# Tuning a nanobody against the type III secretion protein HrpB4

The starting design was a 123-residue nanobody, modelled with its CDR2 and CDR3 loops against a surface of helices and loops on HrpB4. Every structure and binding change here came from a computational model, and none was observed experimentally.

Target sequence: MTTAMAASGAMARQRSTNEPRLTPADATQILLGWQRNARSTLQWLHRDWLALALGIDRETHSEDALTALRDRCDEACSIAVLRVLLPAPPTLEAFSATPATRLDALPVETGLRVLRMLALLARRAEVRRLVDRTTRKRLAEWIGCPLDDLLGKAAPEAPSLADAKRERAGTRALGSLDADALALEGLAMLPLMDTHPMMLRLALPREHDEQALAIAKPSEDDCEDAFALLRERIGPLLPEYAWLSG

Starting nanobody: QVQLVESGGGLAQAGGSLRLSCAASGRTDSIQTMAWFRQPPGKEREFVAAGLRIPGGTYYADSVKGRFTISRDNAKNTVYLQMNSLKPEDTAVYYCAASNYYPGLREGSFGYWGQGTQVTVSS

A model of the two together, with the target as the first chain:
Amino acid sequence: MTTAMAASGAMARQRSTNEPRLTPADATQILLGWQRNARSTLQWLHRDWLALALGIDRETHSEDALTALRDRCDEACSIAVLRVLLPAPPTLEAFSATPATRLDALPVETGLRVLRMLALLARRAEVRRLVDRTTRKRLAEWIGCPLDDLLGKAAPEAPSLADAKRERAGTRALGSLDADALALEGLAMLPLMDTHPMMLRLALPREHDEQALAIAKPSEDDCEDAFALLRERIGPLLPEYAWLSG
Amino acid sequence: QVQLVESGGGLAQAGGSLRLSCAASGRTDSIQTMAWFRQPPGKEREFVAAGLRIPGGTYYADSVKGRFTISRDNAKNTVYLQMNSLKPEDTAVYYCAASNYYPGLREGSFGYWGQGTQVTVSS
Repeated sequence: MTTAMAASGAMARQRSTNEPRLTPADATQILLGWQRNARSTLQWLHRDWLALALGIDRETHSEDALTALRDRCDEACSIAVLRVLLPAPPTLEAFSATPATRLDALPVETGLRVLRMLALLARRAEVRRLVDRTTRKRLAEWIGCPLDDLLGKAAPEAPSLADAKRERAGTRALGSLDADALALEGLAMLPLMDTHPMMLRLALPREHDEQALAIAKPSEDDCEDAFALLRERIGPLLPEYAWLSG
Repeated sequence: QVQLVESGGGLAQAGGSLRLSCAASGRTDSIQTMAWFRQPPGKEREFVAAGLRIPGGTYYADSVKGRFTISRDNAKNTVYLQMNSLKPEDTAVYYCAASNYYPGLREGSFGYWGQGTQVTVSS
């Protein structure tokens, strides 16, 4: 696999030639959504990041600080905290360049569900083989819709080559993941680009298990295009955010 | 668009110290994370330390915790790695890496890389 480290800018720009420009209406909705999230940062920011932004011990003091800030000055403090963590907001060009940047314009809870949907689509054969009703119910709750709406009603699939590689690499089984770990897997599916959904990253734990990250490095032969999944499989499930389907 | 240049490598005795520097140039205003990786002889490149743009946002590999300290001068777009209590196992080529976001700590999460600087620790 050739990494995208040095060559990503030129090749990525050429591959995006089919992406239409955002309409003024879509750009407006994206900017308003992003600003709504910025004004409510204290409602969705993970406590690890709050502790870092305030320079305090993240163990117990983050919970006390978060409660006090929300009670006193939620919007003004949200904006101030976000400015410490994200000094420069994305440009309009960044939102136009990829669907991934636009995920920060969703309500953050919805964006996390989208990341979990991406991860489950990458694991769809495993999900279809999963017979434990408790685990299936938990997964459906974490994505906010029935699993069949995301994956379709196809018959259980035989294990793929990608499934075999994940199993050999020691990838955690679906039943052992929590909702944040699943979202981190979805986030890792997004290609390395000049832009990335930074708010969704800040909604997830600051430190994470390196083993969980091992599955975030897809091979060329085994990967589905995350942007195609967002447009074709996930976007139709969120019709109120038509700009996601592009 | 971002170039990273490492310096400060060289030869050290076990128990000694070295300080590595990595200066970023070009379009540096969007860099959120700077990190050090190393490649020991005959082994895969591994994470050493990372520093976020925000003071106090540091990460260390278990093998270097307590011995190495990463620091970052945002005004100079430079990251430093103070390497104390050096061991022969620290012998490697050390690479500086940078990312425009808060990535995971695996090498595939970093978009910009330096050329590397050799560190050799003799017994």

Numbering runs sequentially along each chain, with no antibody scheme applied. In CDR2, L52 lay against target W49, I54 against target L52 and L85, and Y59 against target R206 and E207. In CDR3, Y101 covered target L192, H196 and M198, while R106 reached target L213. Y102 sat among target W49, M198 and L202 and hydrogen-bonded to target L85 and R201.

Each trial changed one nanobody residue in the baseline, meaning the best design up to that point.

## CDR3 position 101 and the CDR2 loop

Trial 1 was Y101G, and its predicted affinity was higher than that of the starting design. Glycine gave up the ring's contacts with target L192 and H196 and only grazed M198. Y59 also lost a hydrogen bond to the target R206 backbone, and Y102 left target M198. Lost contacts don't explain a gain, but the ring may have crowded this spot. Y101G became the baseline.

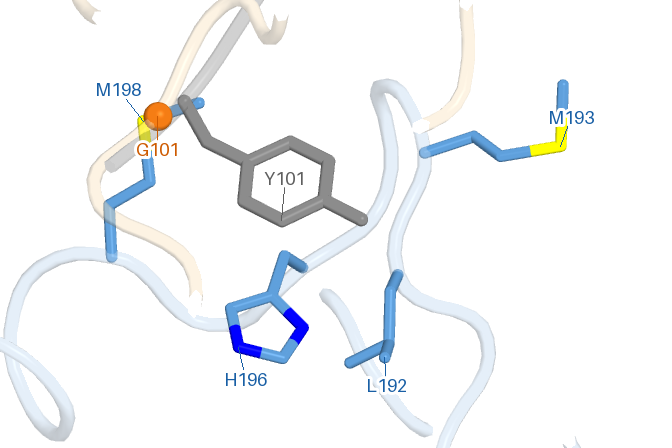
Y101G near target L192, M193, H196 and M198, with the old side chain gray, the new one orange and target residues blue. These views use one predicted model apiece and draw its polar contacts as dashes; a bond that most other predictions lack is treated as absent in the text.

In trial 2, G57W behaved as a severely compromised binder in the model. G57 had just brushed target L52 and R206, and with tryptophan there the nanobody could not be placed reliably. The loop may have lacked room, or needed glycine's backbone freedom.

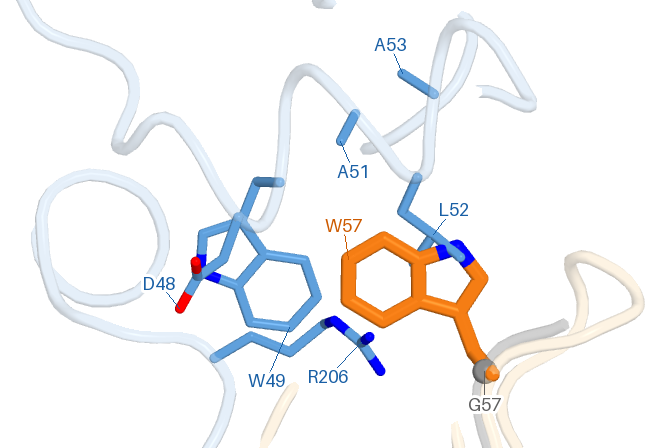
G57W laid onto the earlier design's pose, near target W49, L52 and R206.

Trial 3, Y59V, made for an essentially unchanged binder by prediction. The tyrosine had hydrogen-bonded to target R206 and leaned on R206 and E207, whereas valine made no lasting contact. Those interactions apparently contributed little. The baseline kept Y59.

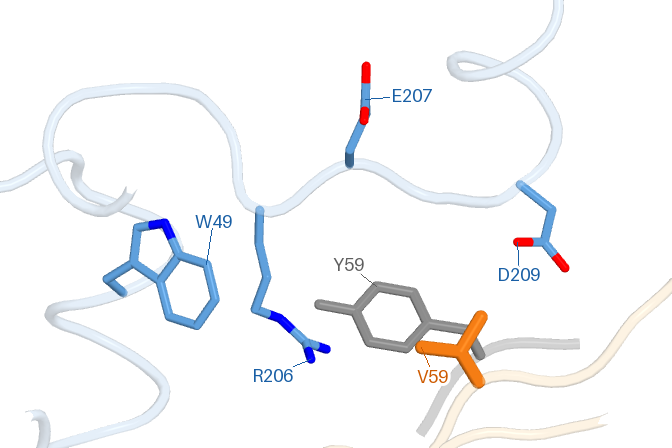
Y59V beside target R206, E207 and D209.

## Along CDR3

My read on trial 4, Y102E, was a large predicted loss in affinity. The tyrosine ring had nestled among target W49, L85 and L202, with its hydroxyl bonded to the L85 backbone and its own backbone bonded to target R201. Glutamate gave no trustworthy placement, plausibly because a charge suits such a greasy pocket poorly.

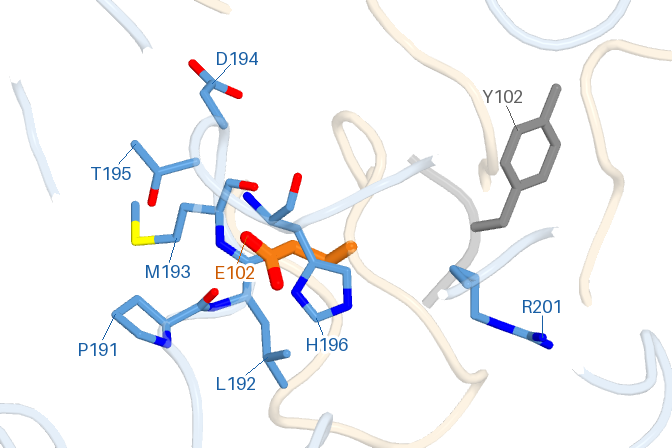
Y102E laid onto the earlier design's pose, with target L192, D194, H196 and R201.

With Y102N in trial 5, computed affinity was far lower than the baseline's. Again the model settled on no convincing arrangement. Asparagine is neutral, so charge could not be the whole story, and losing the ring and its hydroxyl probably mattered.

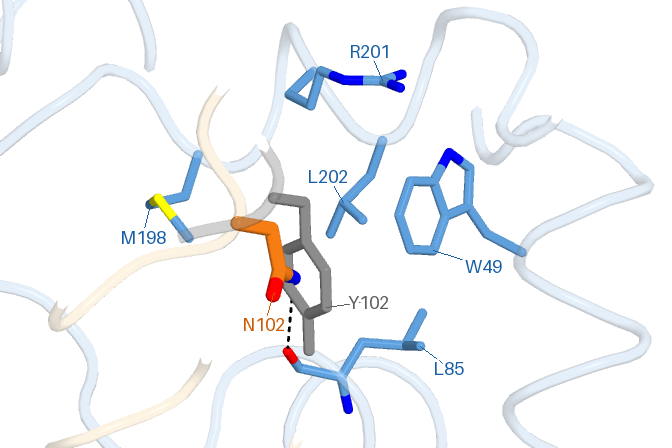
Y102N with target W49, L85, M198, R201 and L202.

In trial 6, R106A behaved as the baseline's equivalent in predicted binding. Arginine had rested on target A214, while alanine made a backbone hydrogen bond to target E210. The long side chain seemed dispensable at this stage, but with no gain, R106 stayed.

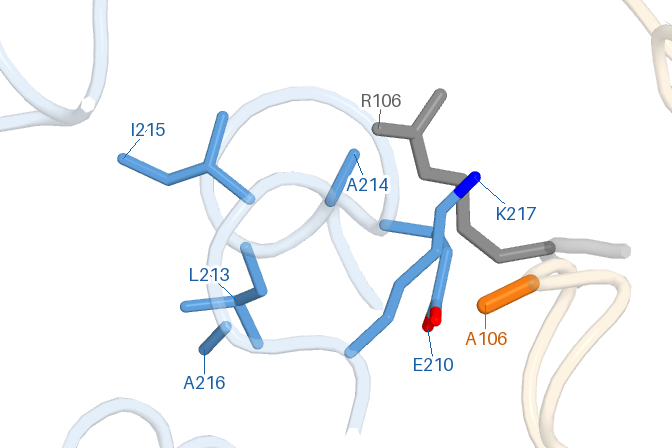
R106A near target E210, L213, A214 and I215.

Trial 7, P103F, was predicted to make a worse binder. Proline had no consistent contact with the target, and phenylalanine reached target L192 and H196. These were residues Y101 had once covered, so a ring may be unwelcome there, or proline may have helped shape the loop.

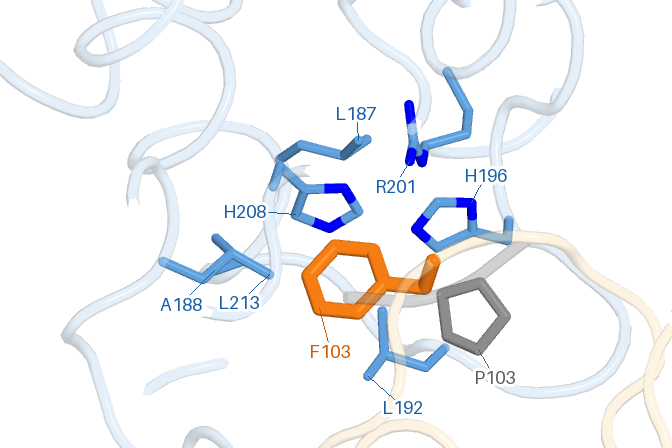
P103F near target L187, L192, H196 and R201.

## The CDR2 glycines

For trial 8, G57D, the model pointed to a steep loss in affinity. Where glycine had hardly met the target, aspartate pressed on target L52 and formed a salt bridge with R206. However, the nanobody moved, and I54 came off target L85. An attractive charge pair apparently could not pay for disturbing the loop's fit.

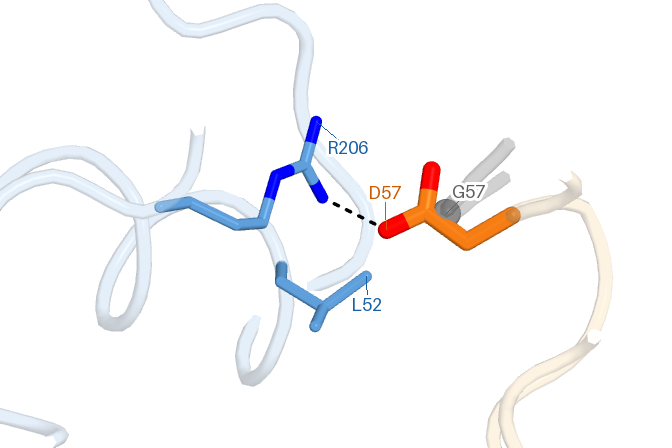
G57D beside target L52 and R206.

Trial 9 was G56P, with predicted affinity far below the baseline's. G56 had only skimmed target L52 and R206, yet the proline variant could not be positioned with confidence. Proline restricts the backbone and may have blocked a conformation that glycine allowed.

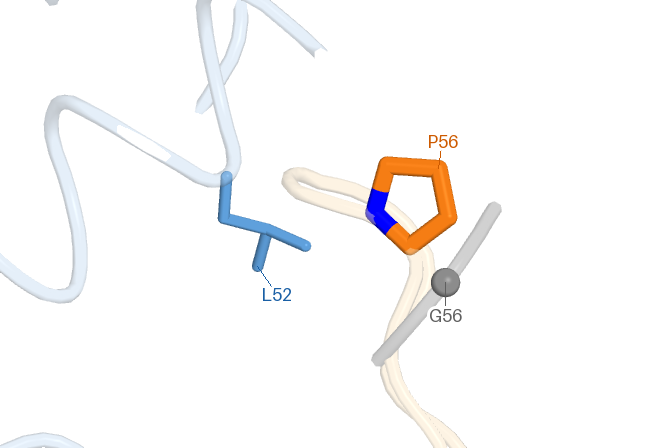
G56P laid onto the earlier design's pose, next to target L52.

## CDR3 and the target's 192–198 stretch

In trial 10, G101W behaved as a weaker binder in the model. Unlike glycine, tryptophan lay firmly against target H196 and M198, and Y102 regained its contact with target M198. Both aromatics tried at 101 therefore trailed glycine despite touching more of the target, which suggested that bulk there carried a cost.

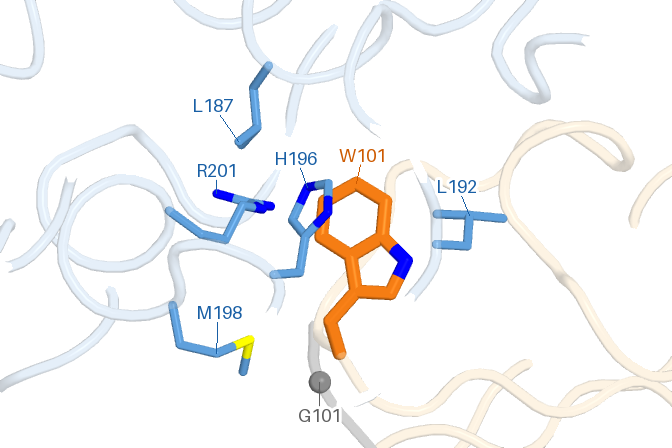
G101W near target L192, H196, M198 and R201.

Trial 11, G111L, made for a better predicted binder. Glycine had only glanced off target M193, while leucine settled against target L192 and D194. Y102 lost its packing against target L85, but covering the nonpolar L192 probably outweighed that. G111L joined Y101G in the baseline.

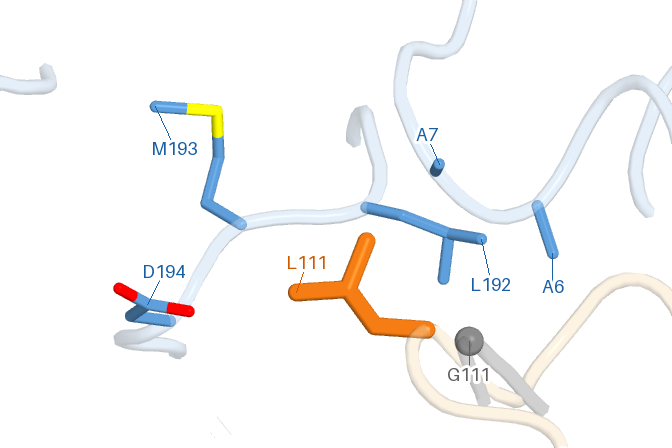
G111L near target L192, M193 and D194.

I read trial 12, N100K, as a gain in computed affinity. Asparagine had hydrogen-bonded to the backbone of target D194, whereas lysine lay along that residue and formed a salt bridge with it. The charge pairing likely drove the gain, even though L105 and R106 each lost an interaction with target E210. N100K was carried forward.

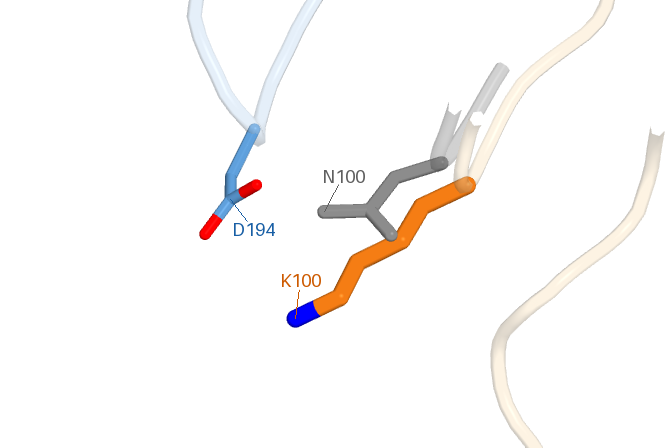
N100K beside target D194.

## CDR2 position 57

For G57L in trial 13, predicted affinity was much lower than the baseline's. Leucine made a fuller contact with target L52 than glycine had, but nanobody L52 left target W49, I54 left target L85, and R106 left target I215. Aromatic, acidic and aliphatic replacements had all fared badly, suggesting that this position needed glycine's small size or flexibility.

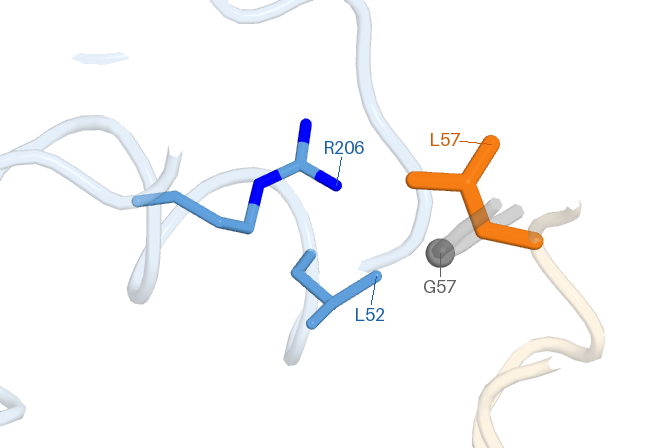
G57L beside target L52 and R206.

## CDR3 and neighboring CDR1

In trial 14, F110T behaved as a compromised binder by prediction. Phenylalanine had only brushed target L192, and threonine held no contact. The nanobody repositioned: Y59 reached target L213, L105 reached target L187, and the backbone hydrogen bond to target R201 passed from Y102 to P103. L105 and R106 also lost interactions with target E210. F110 may have been supporting CDR3 from within.

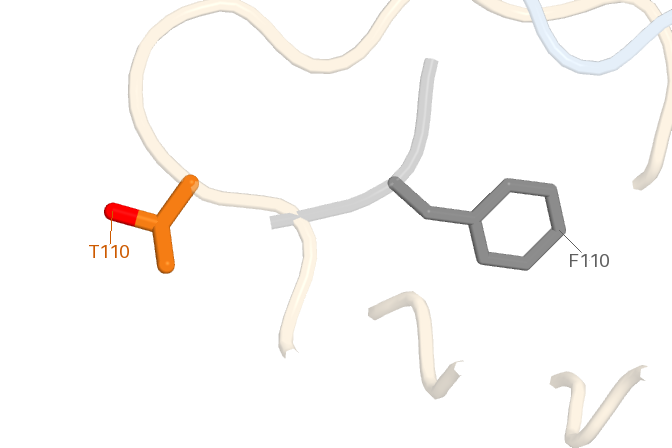
F110T, with the old binder laid onto the new pose and no target residue close enough to draw.

Trial 15, Q32K in CDR1, was modelled as a far worse binder. Glutamine had lightly touched target L85 and P87, and lysine added equally faint contacts with L86 and M198. The contacts don't account for so large a drop, though a charge beside these nonpolar residues could be costly.

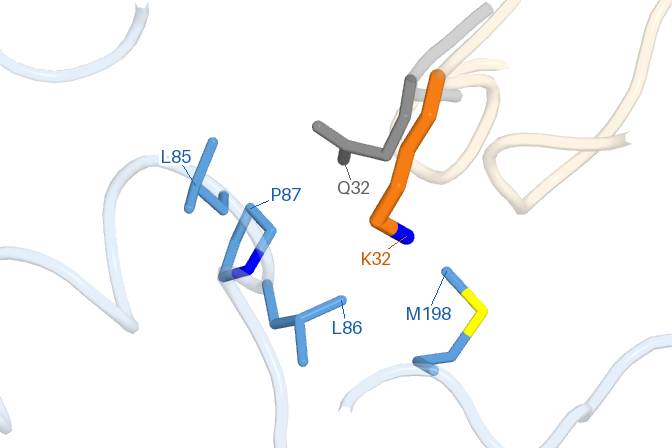
Q32K near target L85, L86, P87 and M198.

My read on trial 16, Y102W, was a major loss in predicted affinity. Tryptophan kept the contacts with target W49 and L202 and spread onto L85, L86, P197, M198 and R201, but both of tyrosine's hydrogen bonds disappeared. Y59 regained its bond to the target R206 backbone, while I54 left target V84 and R106 left target E210. Taken with Y102E and Y102N, this suggested a pocket matched to tyrosine's shape and hydroxyl.

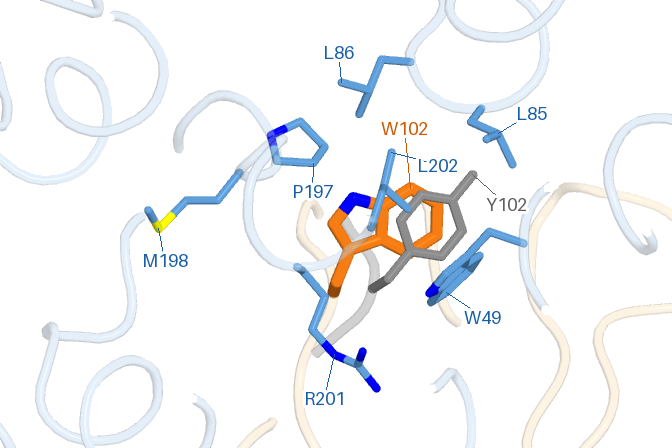
Y102W among target W49, L85, L86, M198, R201 and L202.

With S109V in trial 17, computed affinity was lower than the baseline's. Both residues merely grazed target L192, although the nanobody shifted and R106 picked up target A214. The contacts offered no clear explanation.

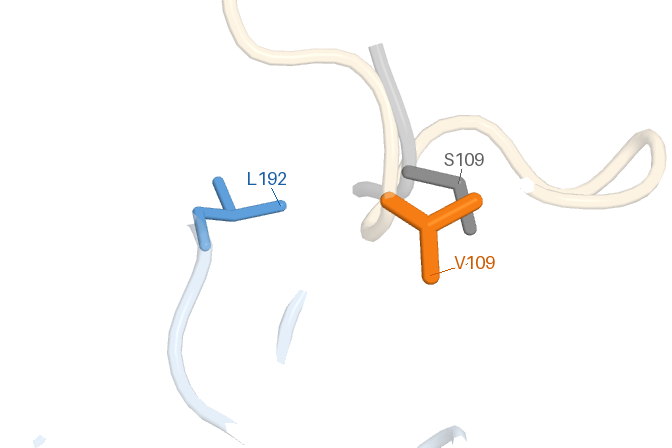
S109V near target L192.

## What this target wants from a binder

The best design was the one from trial 12, carrying N100K, Y101G and G111L. It was predicted to bind far better than the start, with a confidently modelled interface.

Final nanobody: QVQLVESGGGLAQAGGSLRLSCAASGRTDSIQTMAWFRQPPGKEREFVAAGLRIPGGTYYADSVKGRFTISRDNAKNTVYLQMNSLKPEDTAVYYCAASKGYPGLREGSFLYWGQGTQVTVSS

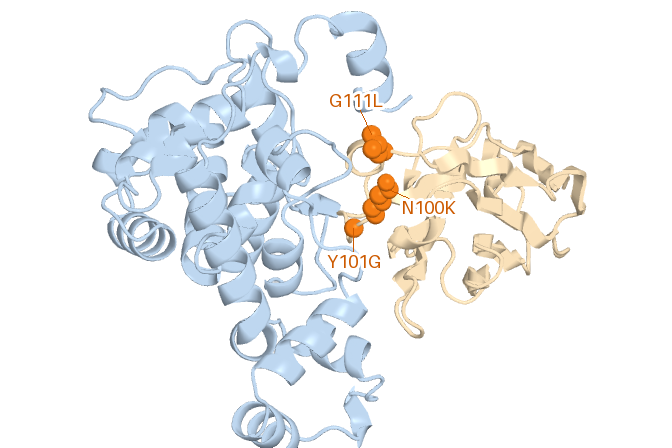
The final complex, with the target pale blue, the nanobody pale orange and side chains that differ from the start as orange spheres.

The predictions favored tyrosine at nanobody position 102, seated against target W49 and L202 and hydrogen-bonded to the L85 backbone and R201. Nonpolar L52 and I54 accompanied it, covering target W49, L52, V84 and L85, though neither was varied. At the target's 192–194 loop, the model preferred leucine at 111 against L192 and M193, plus a positive lysine at 100 paired with D194, which also hydrogen-bonded to nanobody Y112.

Y59 and R106 each tolerated a smaller residue when tested, although R106 ended up in a salt bridge with target E210. The predictions favored keeping glycine at 56, 57 and 101, along with Q32, P103, S109 and F110, even though these touched the target little. They argued against aromatic bulk at 101 or 103, a positive charge at 32, and any new contact made at the expense of the CDR2 fit or Y102's hydrogen bonds.